Interviewer: The target is a Rap1a immunity protein domain-containing protein from Xanthomonas.

Its sequence: MTSHRTWLALPLLAALSSNSAARPPAGPWDLNGHQLLEAPLDGSLAADLGPQQPQELRVMVSSRTAAAYMLGIAAGSEGARWCRPAGQSGPPNVQALVADLVALPDARLDERASDLVVQALAKRYPCKSAPRRASR

The starting minibinder: MKVEIVKKEDGSATIYINGEPVAFVRKKEDDTKASQPDPEPDEEGRLTYPILVRQNGKRVALTFPDDSSSEEVEKVLKEVLGL

Predicted starting complex, target first:
């Protein structure tokens, strides 16, 4: 009656792999602030161009990619994290966001770039009383 | 705004294109040429030209309105680049 226990070694491993919050692996778009600010300088967001392409082209592509990255974050967070001022109809000024990030203490740039960009947007374009883009 | 080009034999170079920011080269290890994004309007609708410069591990973000004088832009860039 008592001698029955071998074997149960497998349950351990299975338990820890399934409870993680599903976050995609770090890719080219899971940048920190340093990486976002270096992209227009070193061409690091133009990895698809291959190493033999001219540096000028790499820097140009990377710079435009960084700008599009910030504009995508702005579009995805408008209404929830920042609010367009009345009477303005254009995208946020990307260079203003860059200047805000450059002004941060260097240690802050270790944070996720998308969070930093949203914080800069919220500072420049606060939502009045934190309104939501609620459908009314 | 106009084109202003400053070249030095010590490996420093600043290049401007009328209305478009251009590369800045000082030293290979810490100085990278600046990217030249398209002009974009500021919050008041004025076109501006951004320039991001890195020198000695330090980054400086500059923004020049479309109506900036060439002389003022040159002065600022010389100061930032340590020229």
């Amino acid at each position: 009656m008592t001698s029955h226990r071998t074997w149960l070694a497998l349950p351990l491993l299975a338990a820890l792999s399934s409870n993680s919050a599903a976050r995609p692996p770090a890719g080219p778009w899971d940048l920190n602030g340093h990486q976002l600010l270096e992209a227009p300088l070193d061409g690091s967001l133009a990895a698809d161009l291959g190493p033999q392409q001219p540096q000028e082209l790499r820097v140009m592509v990377s710079s435009r990619t960084a700008a599009a990255y910030m504009l995508g974050i702005a579009a995805g967070s408008e209404g929830a994290r920042w609010c367009r001022p009345a009477g303005q109809s254009g995208p946020p000024n990307v260079q203003a966001l860059v200047a805000d990030l450059v002004a941060l203490p260097d240690a802050r740039l270790d944070e996720r770039a998308s969070d930093l960009v949203v914080q800069a947007l919220a500072k420049r374009y606060p939502c009045k009383s934190a309104p939501r883009r609620a459908s009314r | 705004m106009k084109v202003e080009i400053v070249k030095k034999e010590d490996g420093s170079a600043t290049i401007y294109i009328n209305g478009e920011p251009v590369a800045f080269v000082r030293k290979k290890e810490d100085d990278t040429k600046a990217s030249q994004p398209d002009p974009e309007p500021d919050e008041e609708g004025r076109l501006t030209y951004p320039i991001l410069v890195r020198q000695n591990g330090k980054r400086v973000a500059l923004t020049f309105p479309d109506d900036s004088s060439s002389e003022e832009v040159e002065k600022v860039l010389k100061e930032v680049l340590g020229l």

Designer: Every structure and outcome here is a computed prediction, with no binding measurements behind it.

Interviewer: What happens with T32L in the binder?

Designer: The design ranks about the same, so the start remains the running best. Neither threonine nor leucine keeps a steady contact from this loop position, which suggests the added hydrophobic surface has nothing to settle against.

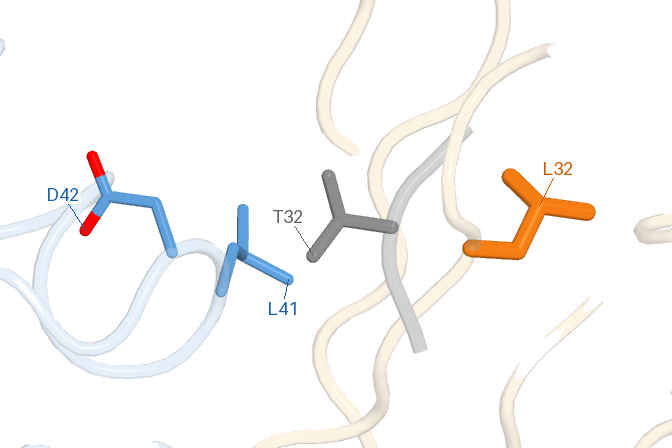
T32L near target Leu41 and Asp42, with the old side chain in gray, the new one in orange and target residues in blue. Dashes in these pictures mark polar contacts in a single prediction; the description keeps to bonds found in a majority of the models.

Interviewer: And E40M, in the binder's first strand?

Designer: It is predicted to be harmless, though it isn't kept. Binder Glu40 hydrogen bonds to the backbone of target Val94 and rests against Val94 and Gln95. Methionine retains only the Val94 packing, and binder Ala61 loses touch with target Val102. Nonpolar contact may make up for the missing bond.

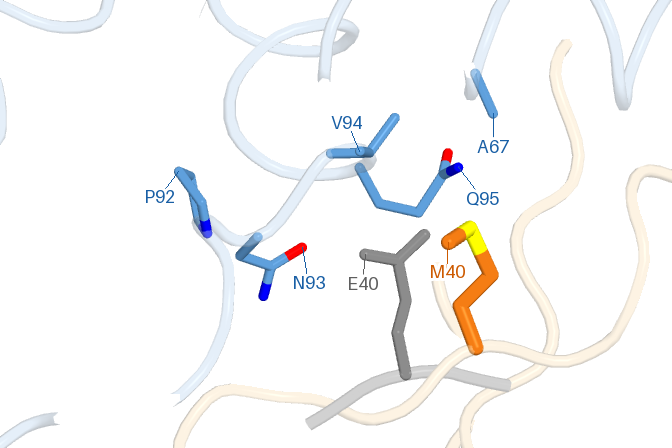
E40M with target Ala67 and Pro92 through Gln95.

Interviewer: How does R59Y fare?

Designer: The ranking holds level, and arginine stays. From the third strand, binder Arg59 forms a salt bridge with target Glu38, hydrogen bonds to His34, and lies along Leu37, Glu38, Leu41 and Val102. Tyrosine preserves that packing, reaches target Leu109 and hydrogen bonds to Glu38, apparently a fair exchange for the bridge and the His34 bond.

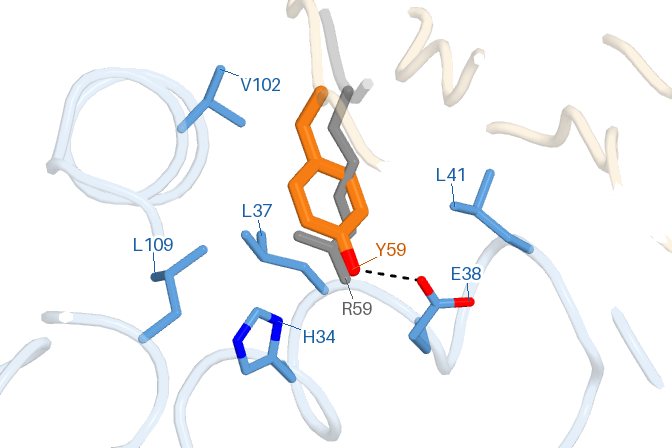
R59Y among target His34, Leu37, Glu38, Leu41, Val102 and Leu109.

Interviewer: What about T32K, S35V and E40F together?

Designer: That design ranks lower. In the running best, binder Thr32 has no steady partner, loop residue Ser35 touches target Pro40, and binder Glu40 bonds to the target's backbone. The variant can't be placed reliably, so its contacts are unknown, and no single swap can take the blame.

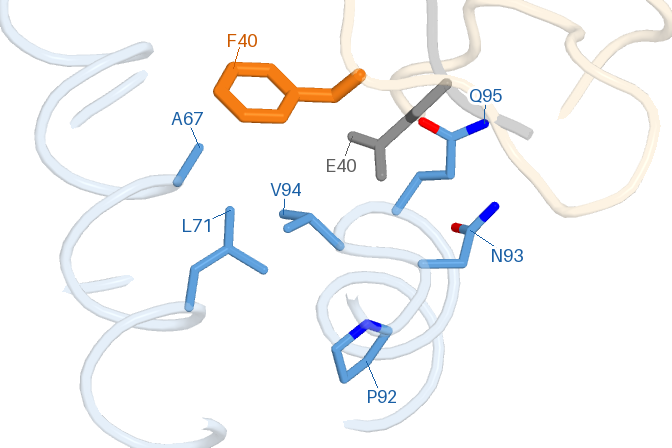
E40F laid onto the earlier pose, near target Ala67, Leu71 and Pro92 through Gln95.

Interviewer: What does D42Q do?

Designer: The modelled interaction gets weaker. Binder Asp42, in the first strand, only grazes target Asn93, and the variant's position is uncertain. The swap removes a negative charge, but the contacts don't explain the result.

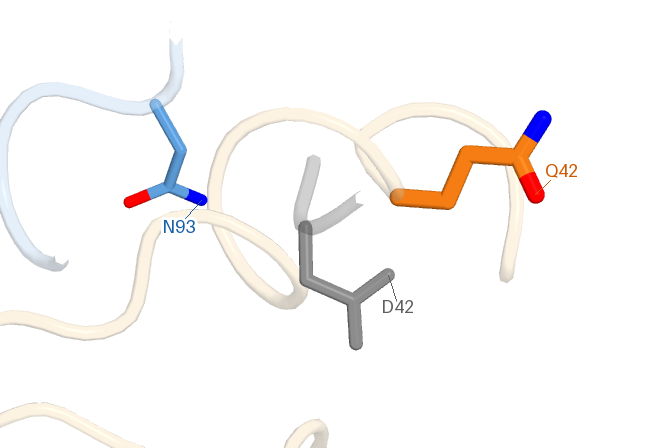
D42Q laid onto the earlier pose, beside target Asn93.

Interviewer: And R54T, in the second strand?

Designer: It is predicted to be harmful. Binder Arg54 lies against target Glu38 and Leu41 and pairs its charge with Glu38. No dependable arrangement emerges with threonine, which is neutral and probably too short to cover that patch.

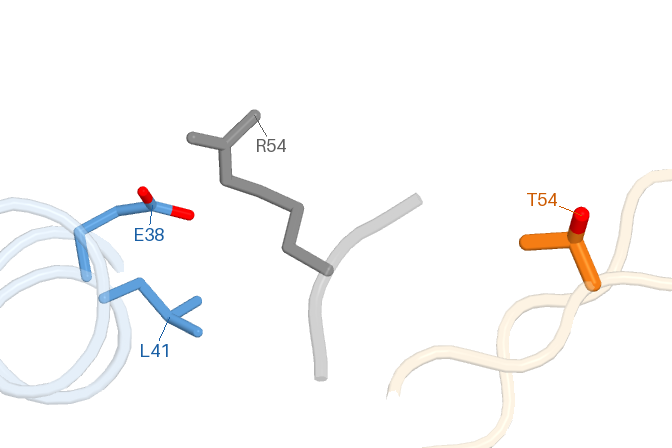
R54T laid onto the earlier pose, with target Glu38 and Leu41.

Interviewer: Where does E43P land?

Designer: It ranks below the running best. From a loop, binder Glu43 makes a salt bridge to target Arg124 and a hydrogen bond to Tyr125. Proline's side chain can supply neither, and it restricts the backbone. Either could matter, though the variant's own contacts are unclear.

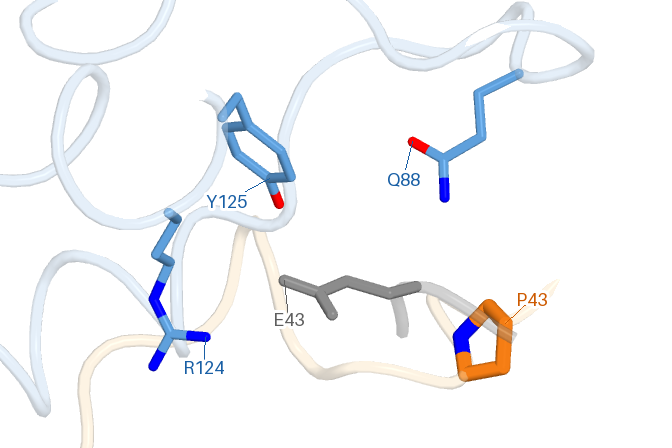
E43P laid onto the earlier pose, with target Gln88, Arg124 and Tyr125.

Interviewer: And E43W at the same position?

Designer: This also ranks lower, with no trustworthy placement. Tryptophan and proline differ greatly in shape, yet both remove the carboxylate. That points to the polar links with target Arg124 and Tyr125 as the likely shared loss.

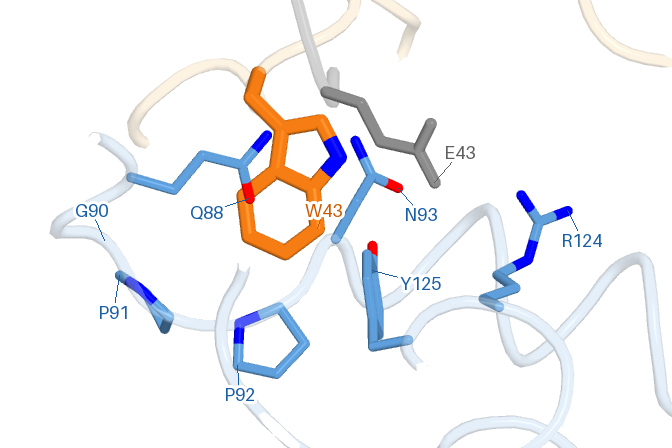
E43W laid onto the earlier pose, near target Gln88, Asn93, Arg124 and Tyr125.

Interviewer: What comes of combining D38G, T48R and R59A?

Designer: The modelled interaction weakens, and the binder's position becomes doubtful. Binder Asp38, in a loop, normally pairs with target Arg64, as binder Arg59 does with target Glu38. Thr48, on the binder's second strand, just brushes target Asn93. Losing those salt bridges and arginine's packing is a plausible cause, but the swaps can't be separated.

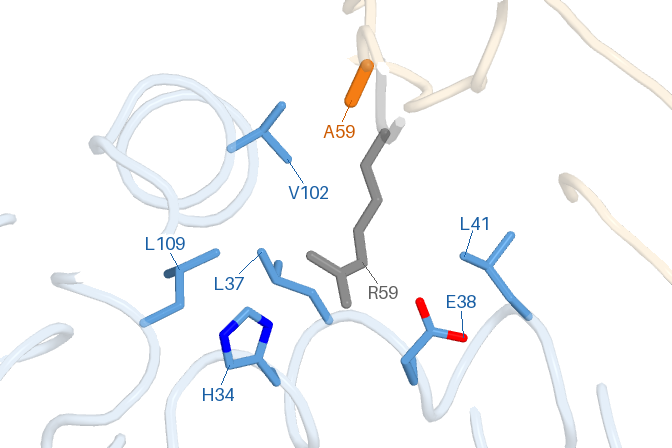
R59A laid onto the earlier pose, near target His34, Leu37, Glu38, Leu41 and Val102.

Interviewer: How about D38P, P41A and R59M?

Designer: Together they are predicted to be harmful. The same charges disappear, although methionine could offer some packing. Binder Pro41, in the first strand, bonds through its backbone to target Asn93, and moving a proline might reshape that stretch. Without a reliable model of the complex, these remain guesses.

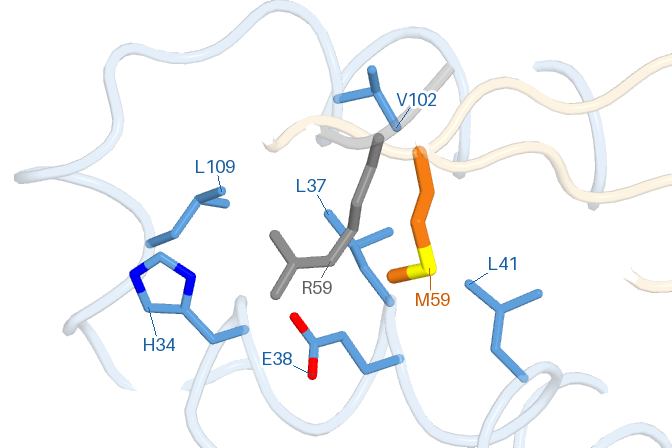
R59M with target His34, Leu37, Glu38, Leu41 and Val102.

Interviewer: And T32Y, K33M and L52H?

Designer: The design ranks lower, and its new contacts can't be read with confidence. Binder Thr32 and Lys33 offer little contact beforehand, the lysine merely skimming target Leu41. Binder Leu52, however, reaches from the second strand to target Pro40, Leu41 and Val98. Polar histidine may suit that hydrophobic patch poorly, though its effect isn't isolated.

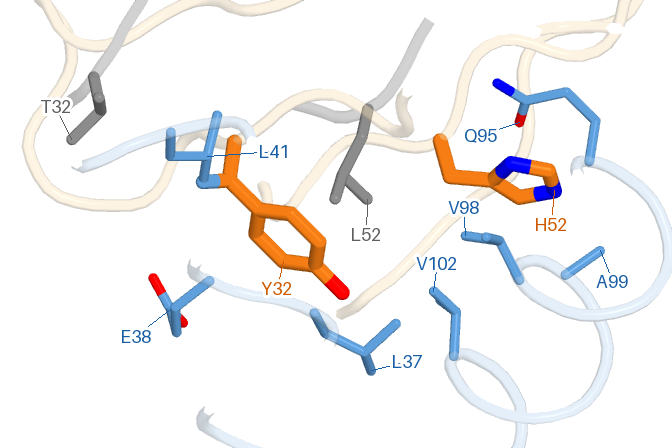
L52H and T32Y with target Leu37, Leu41, Val98 and Val102.

Interviewer: What is the effect of R54K?

Designer: The modelled interaction is essentially unchanged, so the start is still the running best. Lysine reproduces arginine's contacts with target Glu38 and Leu41, including the salt bridge. Set beside threonine, this suggests the position needs length and positive charge.

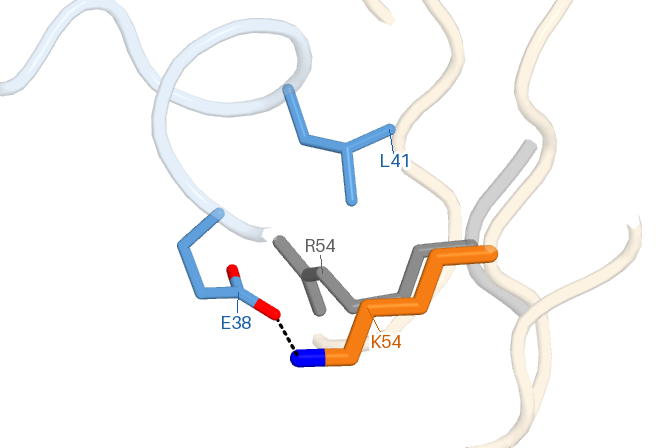
R54K beside target Glu38 and Leu41.

Interviewer: What happens with A34K?

Designer: It ranks lower. Binder Ala34 sits in a loop, in only faint contact with target Leu41, and the lysine variant finds no settled position. A long, charged side chain might be hard to accommodate beside that leucine, but the contacts don't establish a cause.

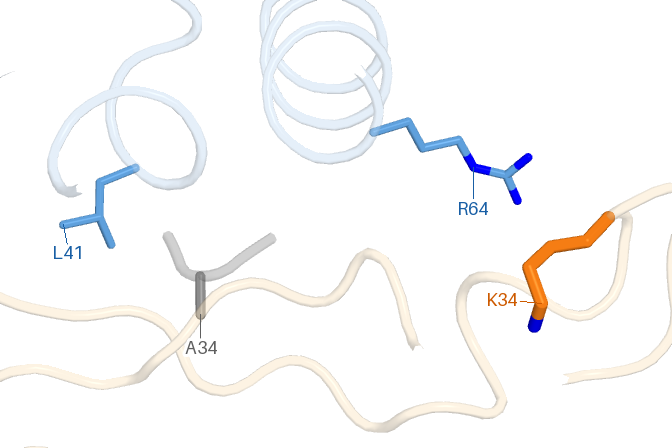
A34K laid onto the earlier pose, with target Leu41 and Arg64.

Interviewer: How does P37F do?

Designer: It ranks far higher and becomes the running best. Binder Pro37 has no steady contact from its loop, whereas phenylalanine sits against target Pro40, Ser63 and Ala67. The ring probably buries surface that proline leaves uncovered. Elsewhere, binder Thr14 gains packing and a hydrogen bond with target Glu56, binder Phe24 meets target Gln55, and binder Ala61 leaves target Val102. The binder seems to settle differently as a whole.

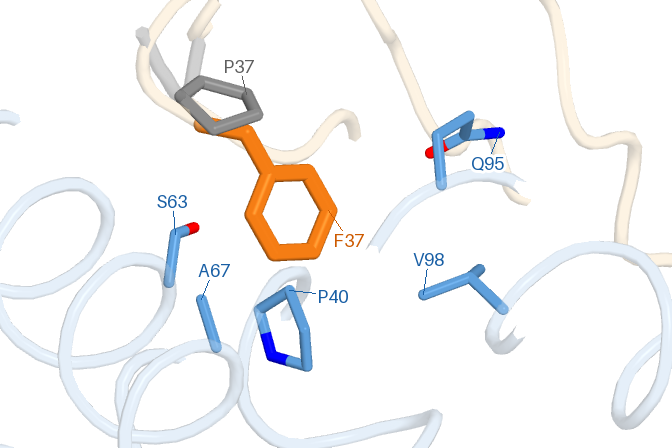
P37F with target Pro40, Ser63, Ala67, Gln95 and Val98.

Interviewer: With Phe37 in place, what does T14R do?

Designer: The modelled interaction gets stronger, and the swap joins the running best. Binder Thr14, in a loop, touches target Glu56 and hydrogen bonds to it. Arginine stays against that glutamate and forms a salt bridge instead. Binder Phe24 loses contact with target Gln55 and Val59, and binder Arg26 with target Gln55, but the new charge pair appears to outweigh those losses.

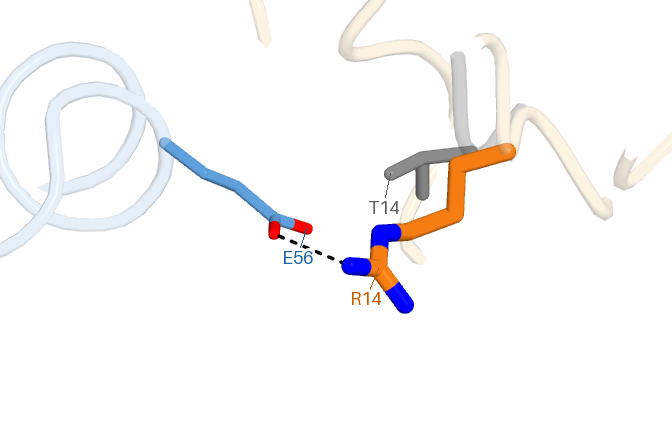
T14R beside target Glu56.

Interviewer: What about adding F24Y, P41I and Q55K?

Designer: The combination is predicted to be helpful, so all three carry forward. In its loop, binder Tyr24 leans on target Glu56 just as phenylalanine does. Binder Ile41 keeps proline's backbone hydrogen bond to target Asn93. At binder position 55, in the second strand, neither glutamine nor lysine has a lasting partner on the target. Binder Arg59 also stops packing against target Glu38. These contacts don't account for the gain, and no one swap can be credited.

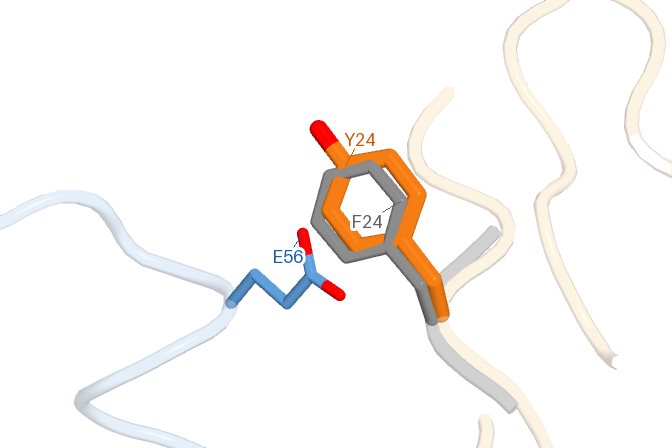
F24Y beside target Glu56.

Interviewer: And E40V, P50H and R54K together?

Designer: The design ranks about level with the running best, and the swaps aren't kept. By now binder Glu40 hydrogen bonds to target Asn93 and to the backbone of Val94 and Gln95, while valine only rests against Gln95. On the binder's second strand, His50 touches target Gln95 as proline does, and binder Lys54 preserves arginine's packing and salt bridge.

Other contacts shift as well. Binder Phe37 reaches target Gln95, binder Leu52 trades target Pro40 for Leu37, and binder Ile41 and Ile51 lose their backbone bonds to target Asn93 and Gln95, respectively. The new packing may offset the lost hydrogen bonds.

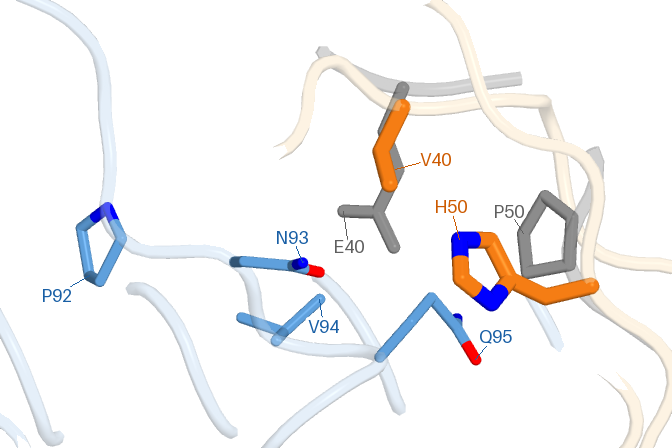
E40V and P50H with target Pro92, Asn93, Val94 and Gln95.

Interviewer: Which design ranks highest overall?

Designer: The one carrying T14R, F24Y, P37F, P41I and Q55K. It ranks far above the start, and its interface is predicted with confidence.

Its sequence: MKVEIVKKEDGSARIYINGEPVAYVRKKEDDTKASQFDPEIDEEGRLTYPILVRKNGKRVALTFPDDSSSEEVEKVLKEVLGL

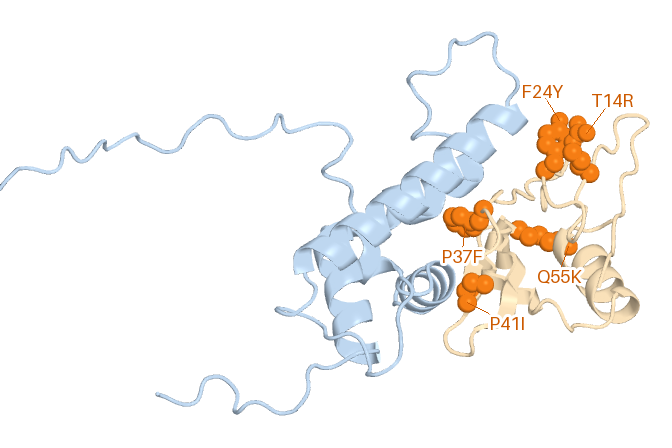
The whole final complex, with the target in pale blue, the binder in pale orange and the side chains that differ from the start as orange spheres.

Interviewer: So what does this target want from a binder?

Designer: The predictions favor hydrophobic contact with its helices, supported by complementary charges. The largest gain comes from phenylalanine at binder position 37, against target Pro40, Ser63 and Ala67. Binder Leu52 covers the neighboring patch of target Pro40, Leu41 and Val98.

Among the charges, they favor arginine at binder position 14 for target Glu56, and arginine or lysine at binder position 54 for target Glu38. Binder position 59 accepts arginine or tyrosine, both large enough to lie across target Leu37 and Val102 while offering Glu38 a polar tip. Glutamate is preferred at binder position 43, which keeps its bond to target Tyr125 in the final design, though the Arg124 bridge is absent there. Binder Asp38 pairs with target Arg64 and looks worth keeping, but it is never changed alone. Binder position 40 is more forgiving, since methionine does about as well as glutamate.

The predictions argue against a short, neutral residue at binder position 54, proline or tryptophan at 43, and, less certainly, histidine at 52. They also disfavor lysine at binder position 34 and glutamine at 42, so even a residue that hardly meets the target may not be free to change.